# Mutating a minibinder against a cold-shock domain protein

The target was a protein from Alphaproteobacteria containing a cold-shock domain (CSD), a small β-barrel fold known for binding single-stranded nucleic acids.

Target sequence: MNGDIVWFSESGAYGFIRPLDGGPDIVFCARQSVTPDLGEVRVGLAVHYTVRRDDRGPIAHRIAPGHLDDDSL

Starting minibinder, 89 residues: SNEESDEEEYRSIIAAIINDAESVREAMEKEEDNGESPKISPAGLVEVFGQVFQEKVDKLKSKKLKKKAEKELKKVEKKLEKFLKKLLN

A model of the two together, with the target as the first chain:
């Protein structure tokens, strides 16, 4: 999925991603959810990610820099 | 000594838990005040919050301080979840 970082905590340990498709904002945990390629998290950063759902709702994982083209599958 | 260092780390972790929870509450209130209600699941946010700080708690060497920190973390998590449910309802 593609989205933009819209907020992160002062510690930089977690934050929110706004999906490009207009769905609800999704929380992420920086230490568990980011790939080594991402580097520093900042507001407005374009990312692509996967969504995992558990009993507590959707959580973003495998966050990497940039938006993927819609033909990348 | 190791025990003195572990107590300082414990206090630092507790302060970080409390300060970060306060920052989350403030951020969520600002989003609602702007009319942009976040659609974040309260349980999902608390889960991530807990994972972040449990990892820090696990670095404590004293089992006694670790259990004490876990209790404080769970207290903060419950209060945060209650706040978020009220805010988003």
């Amino acid at each position: 999925m593609n989205g933009d970082i819209v907020w992160f905590s002062e510690s930089g340990a977690y934050g929110f991603i706004r999906p490009l498709d207009g769905g609800p904002d999704i929380v992420f945990c920086a230490r568990q959810s980011v790939t080594p390629d991402l580097g520093e998290v900042r507001v407005g950063l374009a990312v692509h990610y996967t969504v995992r759902r558990d009993d507590r709702g959707p959580i973003a994982h495998r966050i990497a820099p940039g938006h993927l083209d819609d033909d990348s599958l | 000594s190791n025990e003195e260092s572990d107590e300082e780390e414990y206090r630092s972790i507790i302060a970080a838990i409390i300060n970060d929870a306060e920052s989350v509450r403030e951020a969520m209130e600002k989003e609602e005040d702007n009319g942009e209600s976040p659609k974040i699941s309260p349980a999902g946010l608390v889960e991530v919050f807990g994972q972040v700080f449990q990892e820090k708690v696990d670095k404590l060497k004293s089992k006694k301080l670790k259990k004490k920190a876990e209790k404080e973390l769970k207290k903060v998590e419950k209060k945060l979840e209650k706040f978020l449910k009220k805010l988003l309802n």

The site lay across the target's β-strands, which carry the aromatic residues W7, Y14 and F16 and the hydrophobic V27, C29 and I59. Charged target residues, including R18, D25, R31 and R56, bordered this surface. The binder covered it with its first two helices and the loop between them.

Every structure and binding effect described here was computed rather than measured. Each candidate was compared with its parent, the best design up to that point.

## F49M

With F49M, the binder was predicted to bind about as well as before. Binder F49, in helix 2, packed against target Y14, and methionine did the same. A flexible hydrophobic chain apparently served as well as a ring here. The parent was kept.

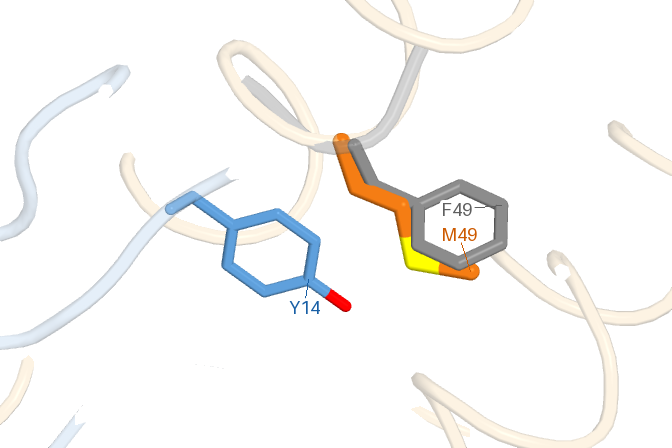
Binder F49M beside target Y14, with the old side chain in gray, the new one in orange and target residues in blue. The close-ups each come from a single predicted structure, whose polar contacts are dashed; some don't hold up in repeat predictions, and the text doesn't count them.

## A27H

A27H likely favored complex formation, according to the prediction. In helix 1, alanine had touched only target W7, whereas histidine reached both W7 and F16. Its flat ring probably covered aromatic surface that a methyl group left exposed.

Elsewhere, binder P38 gained packing and a backbone hydrogen bond with target D25, although binder E31 also approached that like-charged residue and binder L45 lost touch with target Y14. This candidate became the parent.

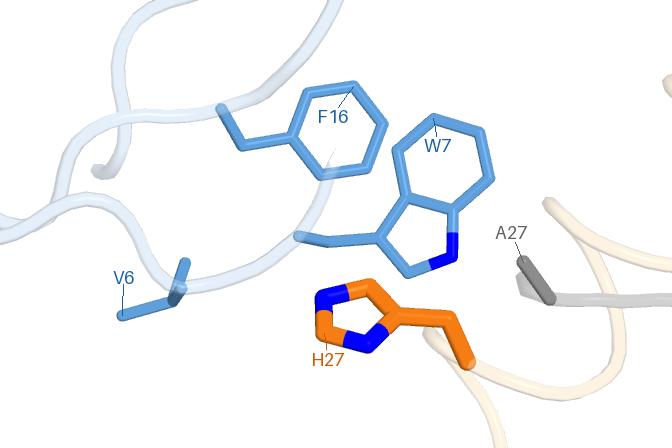
Binder A27H with target V6, W7 and F16.

## F83W

Against the target, the F83W form was computed to perform on a par with the parent. Position 83 lay in binder helix 3, and neither ring made lasting contact with the target, so the extra bulk had no evident partner. The mutation was dropped.

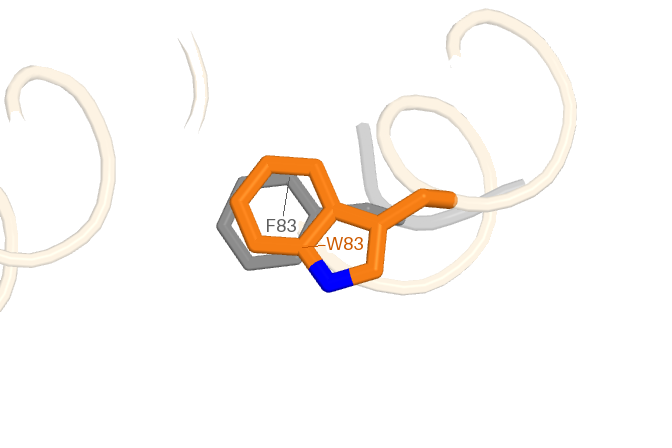
Binder F83W, with no target residue near enough to draw.

## N2G

When N2G was introduced, predicted binding stayed about the same. This position, at the start of binder helix 1, made no persistent target contact as either asparagine or glycine. The parent stood.

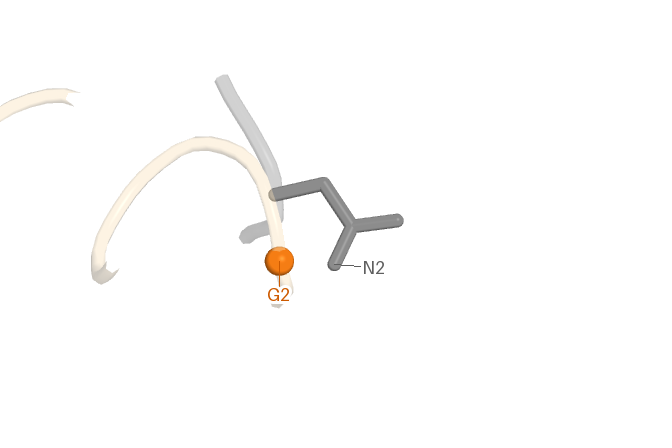
Binder N2G, with no target residue within drawing range.

## D20V

The D20V variant showed sharply reduced predicted binding. Binder D20, in helix 1, had packed against target Y14 and formed a hydrogen bond with it. The valine variant could not be placed reliably on the target, so its contacts were unknown. The carboxylate may have supplied something important at this edge of the aromatic patch. Aspartate was retained.

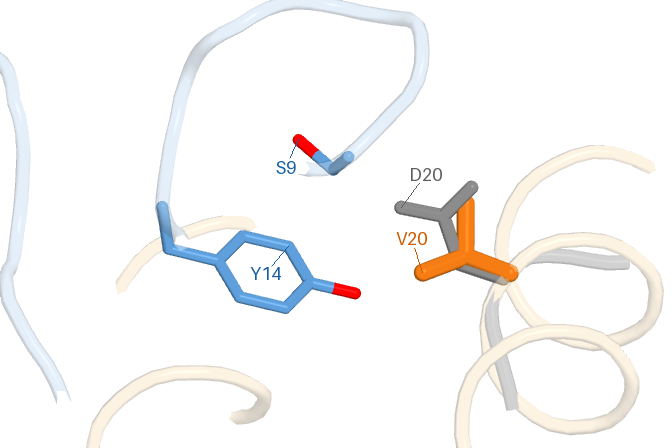
Binder D20V laid onto the parent's pose, with target S9 and Y14.

## K39R and V48W

Predictions placed the K39R and V48W pair far below the parent. Binder K39, in the loop, had only grazed target P24, while binder V48, in helix 2, had nestled among target Y14, V27, C29 and I59. No dependable binding pose emerged for the candidate. Tryptophan could plausibly have overfilled the space occupied by valine, but neither mutation was tested alone. Both were discarded.

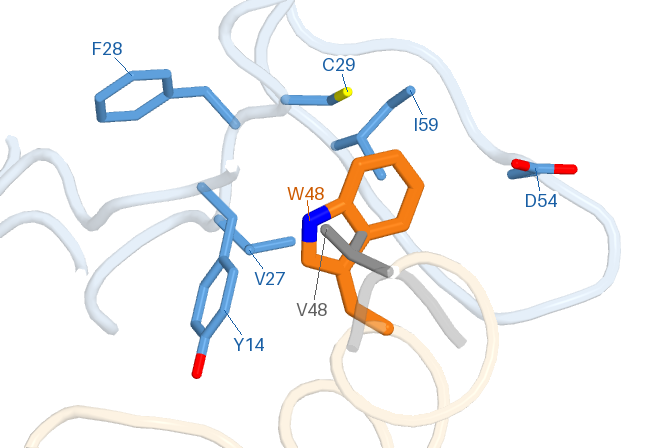
Binder V48W with target Y14, V27, F28, C29, D54 and I59.

## V24I

As for V24I, the binder ended up with better predicted binding. Valine in helix 1 had packed against target W7 and Y14, whereas isoleucine lay against W7 and F16. The added carbon may have improved the fit between these rings.

Binder S23 also gained a hydrogen bond to target W7, binder H27 reached target V6, and binder E31 no longer sat close to target D25. V24I joined A27H in the new parent.

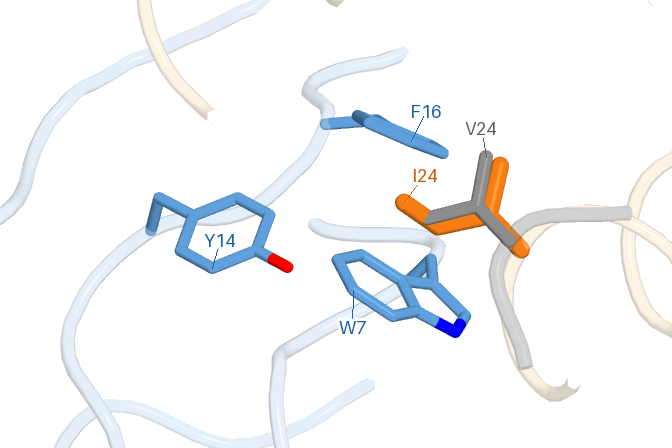
Binder V24I with target W7, Y14 and F16.

## A43E

A43E was predicted to leave complex formation unaffected. Binder A43, in helix 2, rested against target R56. Glutamate might have paired with that positive charge, but it only packed there, as alanine had, and formed no salt bridge. The mutation was not kept.

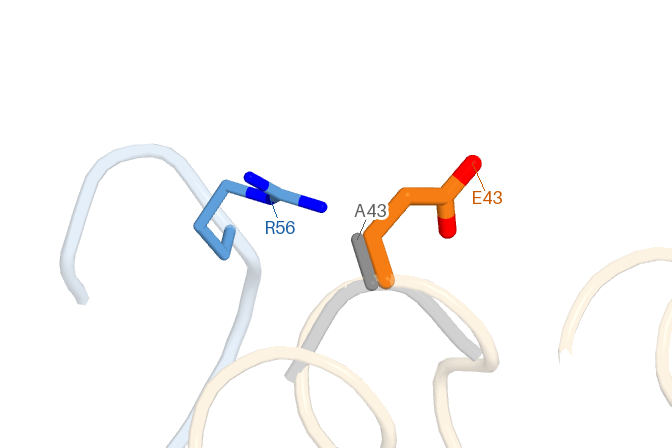
Binder A43E beside target R56.

## L45F

The L45F form performed worse than the parent in the modelled complex. Leucine in helix 2 had touched target F16, while phenylalanine touched Y14, F16 and V27. Binder K39 also gained a backbone hydrogen bond to target D25. These added contacts did not explain the decline, though the rigid ring may have fitted awkwardly. Leucine stayed.

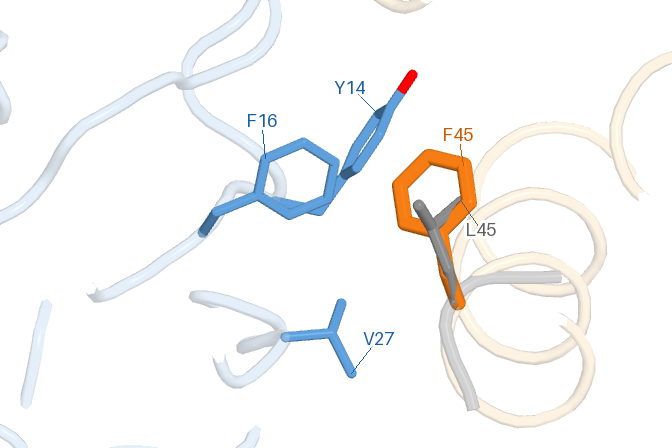
Binder L45F with target Y14, F16 and V27.

## G44A and F49M

Introducing G44A and F49M together improved predicted binding. Both sat in binder helix 2. Alanine preserved the glycine's backbone hydrogen bond with target R56 and added packing against target G57, while methionine kept the contact with target Y14.

Alanine generally stabilizes a helix better than glycine, and its methyl group can approach closely where the partner has no side chain. Since F49M alone had been neutral, G44A was the likelier contributor, but that test used an earlier parent and G44A was never tried alone. Both mutations were carried forward.

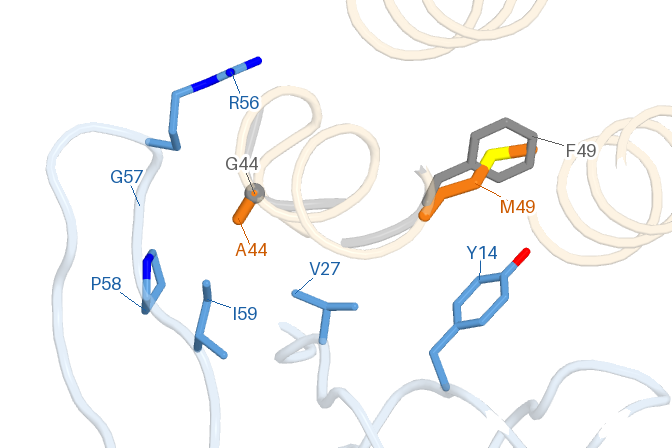
Binder G44A and F49M with target Y14, V27, R56, G57, P58 and I59.

## E31R

The E31R variant showed improved binding in the prediction. In helix 1, binder E31 had formed a salt bridge with target R18. Arginine bridged to target D25 instead, despite lying near the like-charged R18.

The loop's contacts shifted too. Binder K39 replaced P38 as the backbone partner of target D25, binder S41 packed against target P58, and binder I40 lost contact with target V27. In helix 1, binder D20 gained contact with target W7. The new charge pair may have seated the binder better, although the contacts alone did not show why one bridge should beat the other. This candidate became the parent.

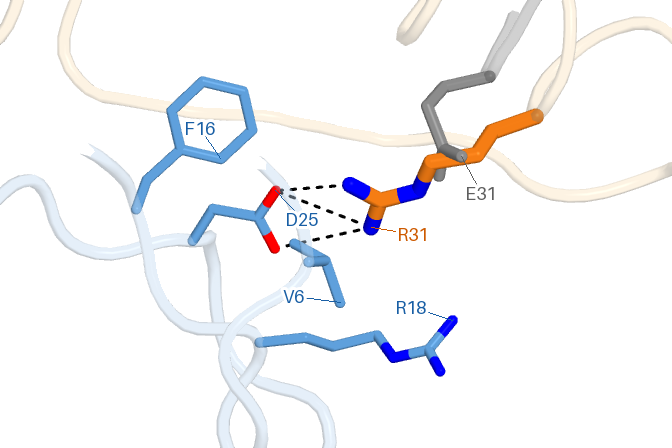
Binder E31R with target V6, F16, R18 and D25.

## V52G and E55H

The calculations placed V52G with E55H level with the parent. In binder helix 2, V52 had packed against target A13 and Y14, and E55 had formed a salt bridge with target R31. Both interactions disappeared, but the glycine backbone hydrogen-bonded to target R31 and histidine packed against it.

Among other shifts, binder D20 gained a hydrogen bond to target S9 and binder I24 lost contact with target F16. Gains and losses may have balanced. Neither mutation was adopted.

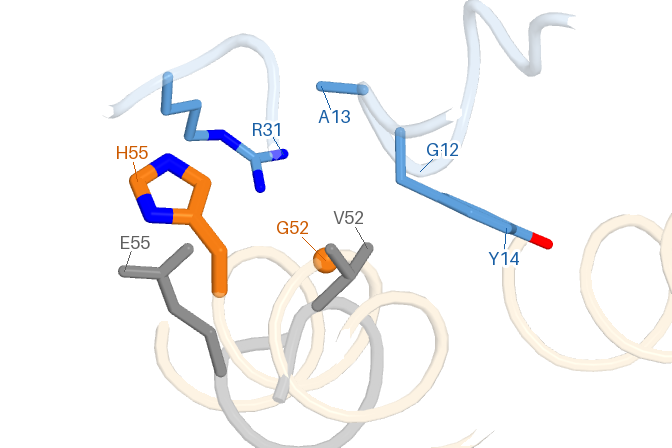
Binder V52G and E55H with target G12, A13, Y14 and R31.

## I40F

With I40F, the binder ended up far worse in predicted binding. Isoleucine in the loop had packed against target F16 and D25, but phenylalanine touched only D25. Binder S41 traded its packing against target P58 for a hydrogen bond to the backbone of target R56, and binder A44 lost contact with target G57. Binder L45 did gain contact with target F16, but the larger ring at position 40 probably unsettled the loop and the adjoining helix. The candidate was set aside.

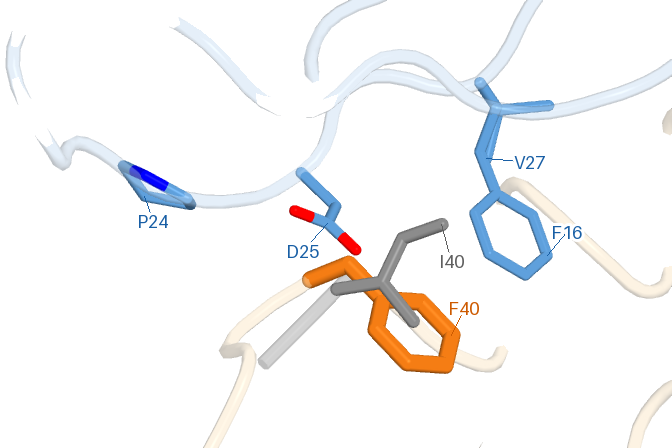
Binder I40F with target F16, P24, D25 and V27.

## E55H

E55H alone likely left complex formation unaffected, by the computed comparison. The salt bridge from binder helix 2 to target R31 vanished, and histidine found no stable partner. Binder D20 also lost contact with target W7, as did binder F53 with target Y14. Together with the earlier double mutant, this suggested that the bridge contributed little. The parent was unchanged.

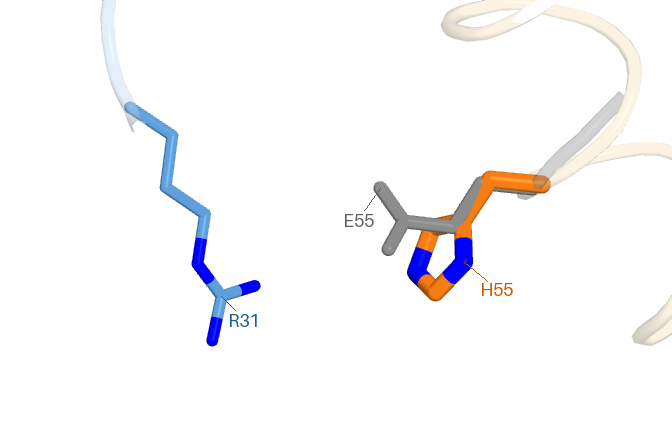
Binder E55H beside target R31.

## D20N

Against the target, the D20N form was predicted to perform far worse than the parent. Asparagine in binder helix 1 kept the hydrogen bond and packing with target Y14 but lost contact with target W7. Binder L45 also lost touch with target Y14, binder I24 gained it, and the loop's contacts rearranged.

These shifts did not readily account for so large a drop. Because both valine and the similarly shaped asparagine fared badly, the carboxylate itself probably mattered, even though no salt bridge was seen. D20 remained.

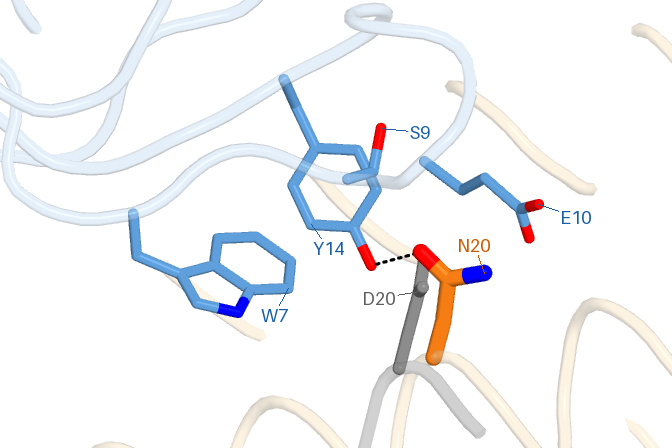
Binder D20N with target W7, S9, E10 and Y14.

## E47G

When E47G was introduced, binding was expected to stay about the same. Binder E47, in helix 2, had packed against target R56 and formed a salt bridge with it. Glycine offered a backbone hydrogen bond to R56 instead, while binder S41 hydrogen-bonded to the backbone of the same arginine and binder L45 touched target F16. These contacts may have offset the lost bridge. The mutation was not retained.

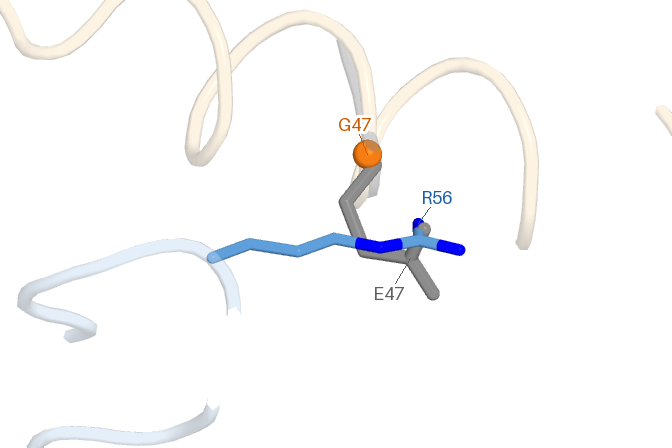
Binder E47G beside target R56.

## The resulting design

The best design combined V24I, A27H, E31R, G44A and F49M. It was predicted to bind far better than the starting minibinder, with a confidently modelled interface.

Final sequence: SNEESDEEEYRSIIAAIINDAESIREHMEKREDNGESPKISPAALVEVMGQVFQEKVDKLKSKKLKKKAEKELKKVEKKLEKFLKKLLN

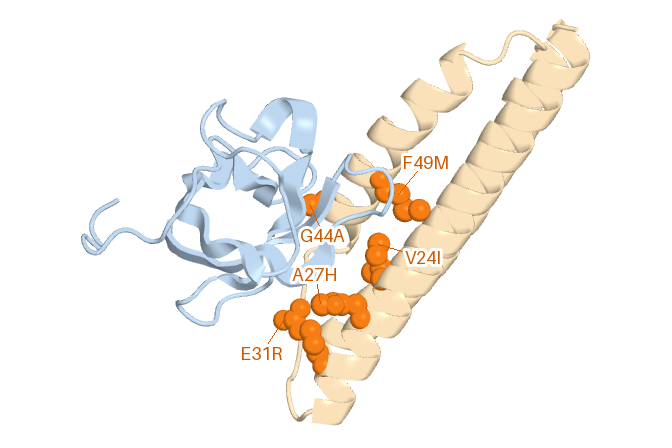
The whole final complex, with the target in pale blue, the binder in pale orange and the side chains that differ from the start as orange spheres.

## What this target wants from a binder

The predictions favored close, well-fitted coverage of target W7, Y14 and F16. On binder helix 1, that meant isoleucine at 24, histidine at 27 and, especially, aspartate at 20 beside target Y14. Arginine was preferred to glutamate at binder position 31, where it paired with target D25.

In the binder's loop and helix 2, the models favored aliphatic side chains: isoleucine at 40, leucine at 45 and valine at 48, the last sitting among target Y14, V27, C29 and I59. Alanine at 44, against target G57, was favored in combination with methionine at 49, a position that also accepted phenylalanine. The salt bridges from binder positions 47 and 55 each appeared dispensable, and mutations away from the interface made no evident difference.

The predictions argued against replacing binder D20 and against phenylalanine at 40 or 45. Tryptophan at 48 was also suspect, though it was tested only alongside K39R. Larger side chains were favored where helix 1 had target surface left to cover, but added contacts alone did not ensure better predicted binding.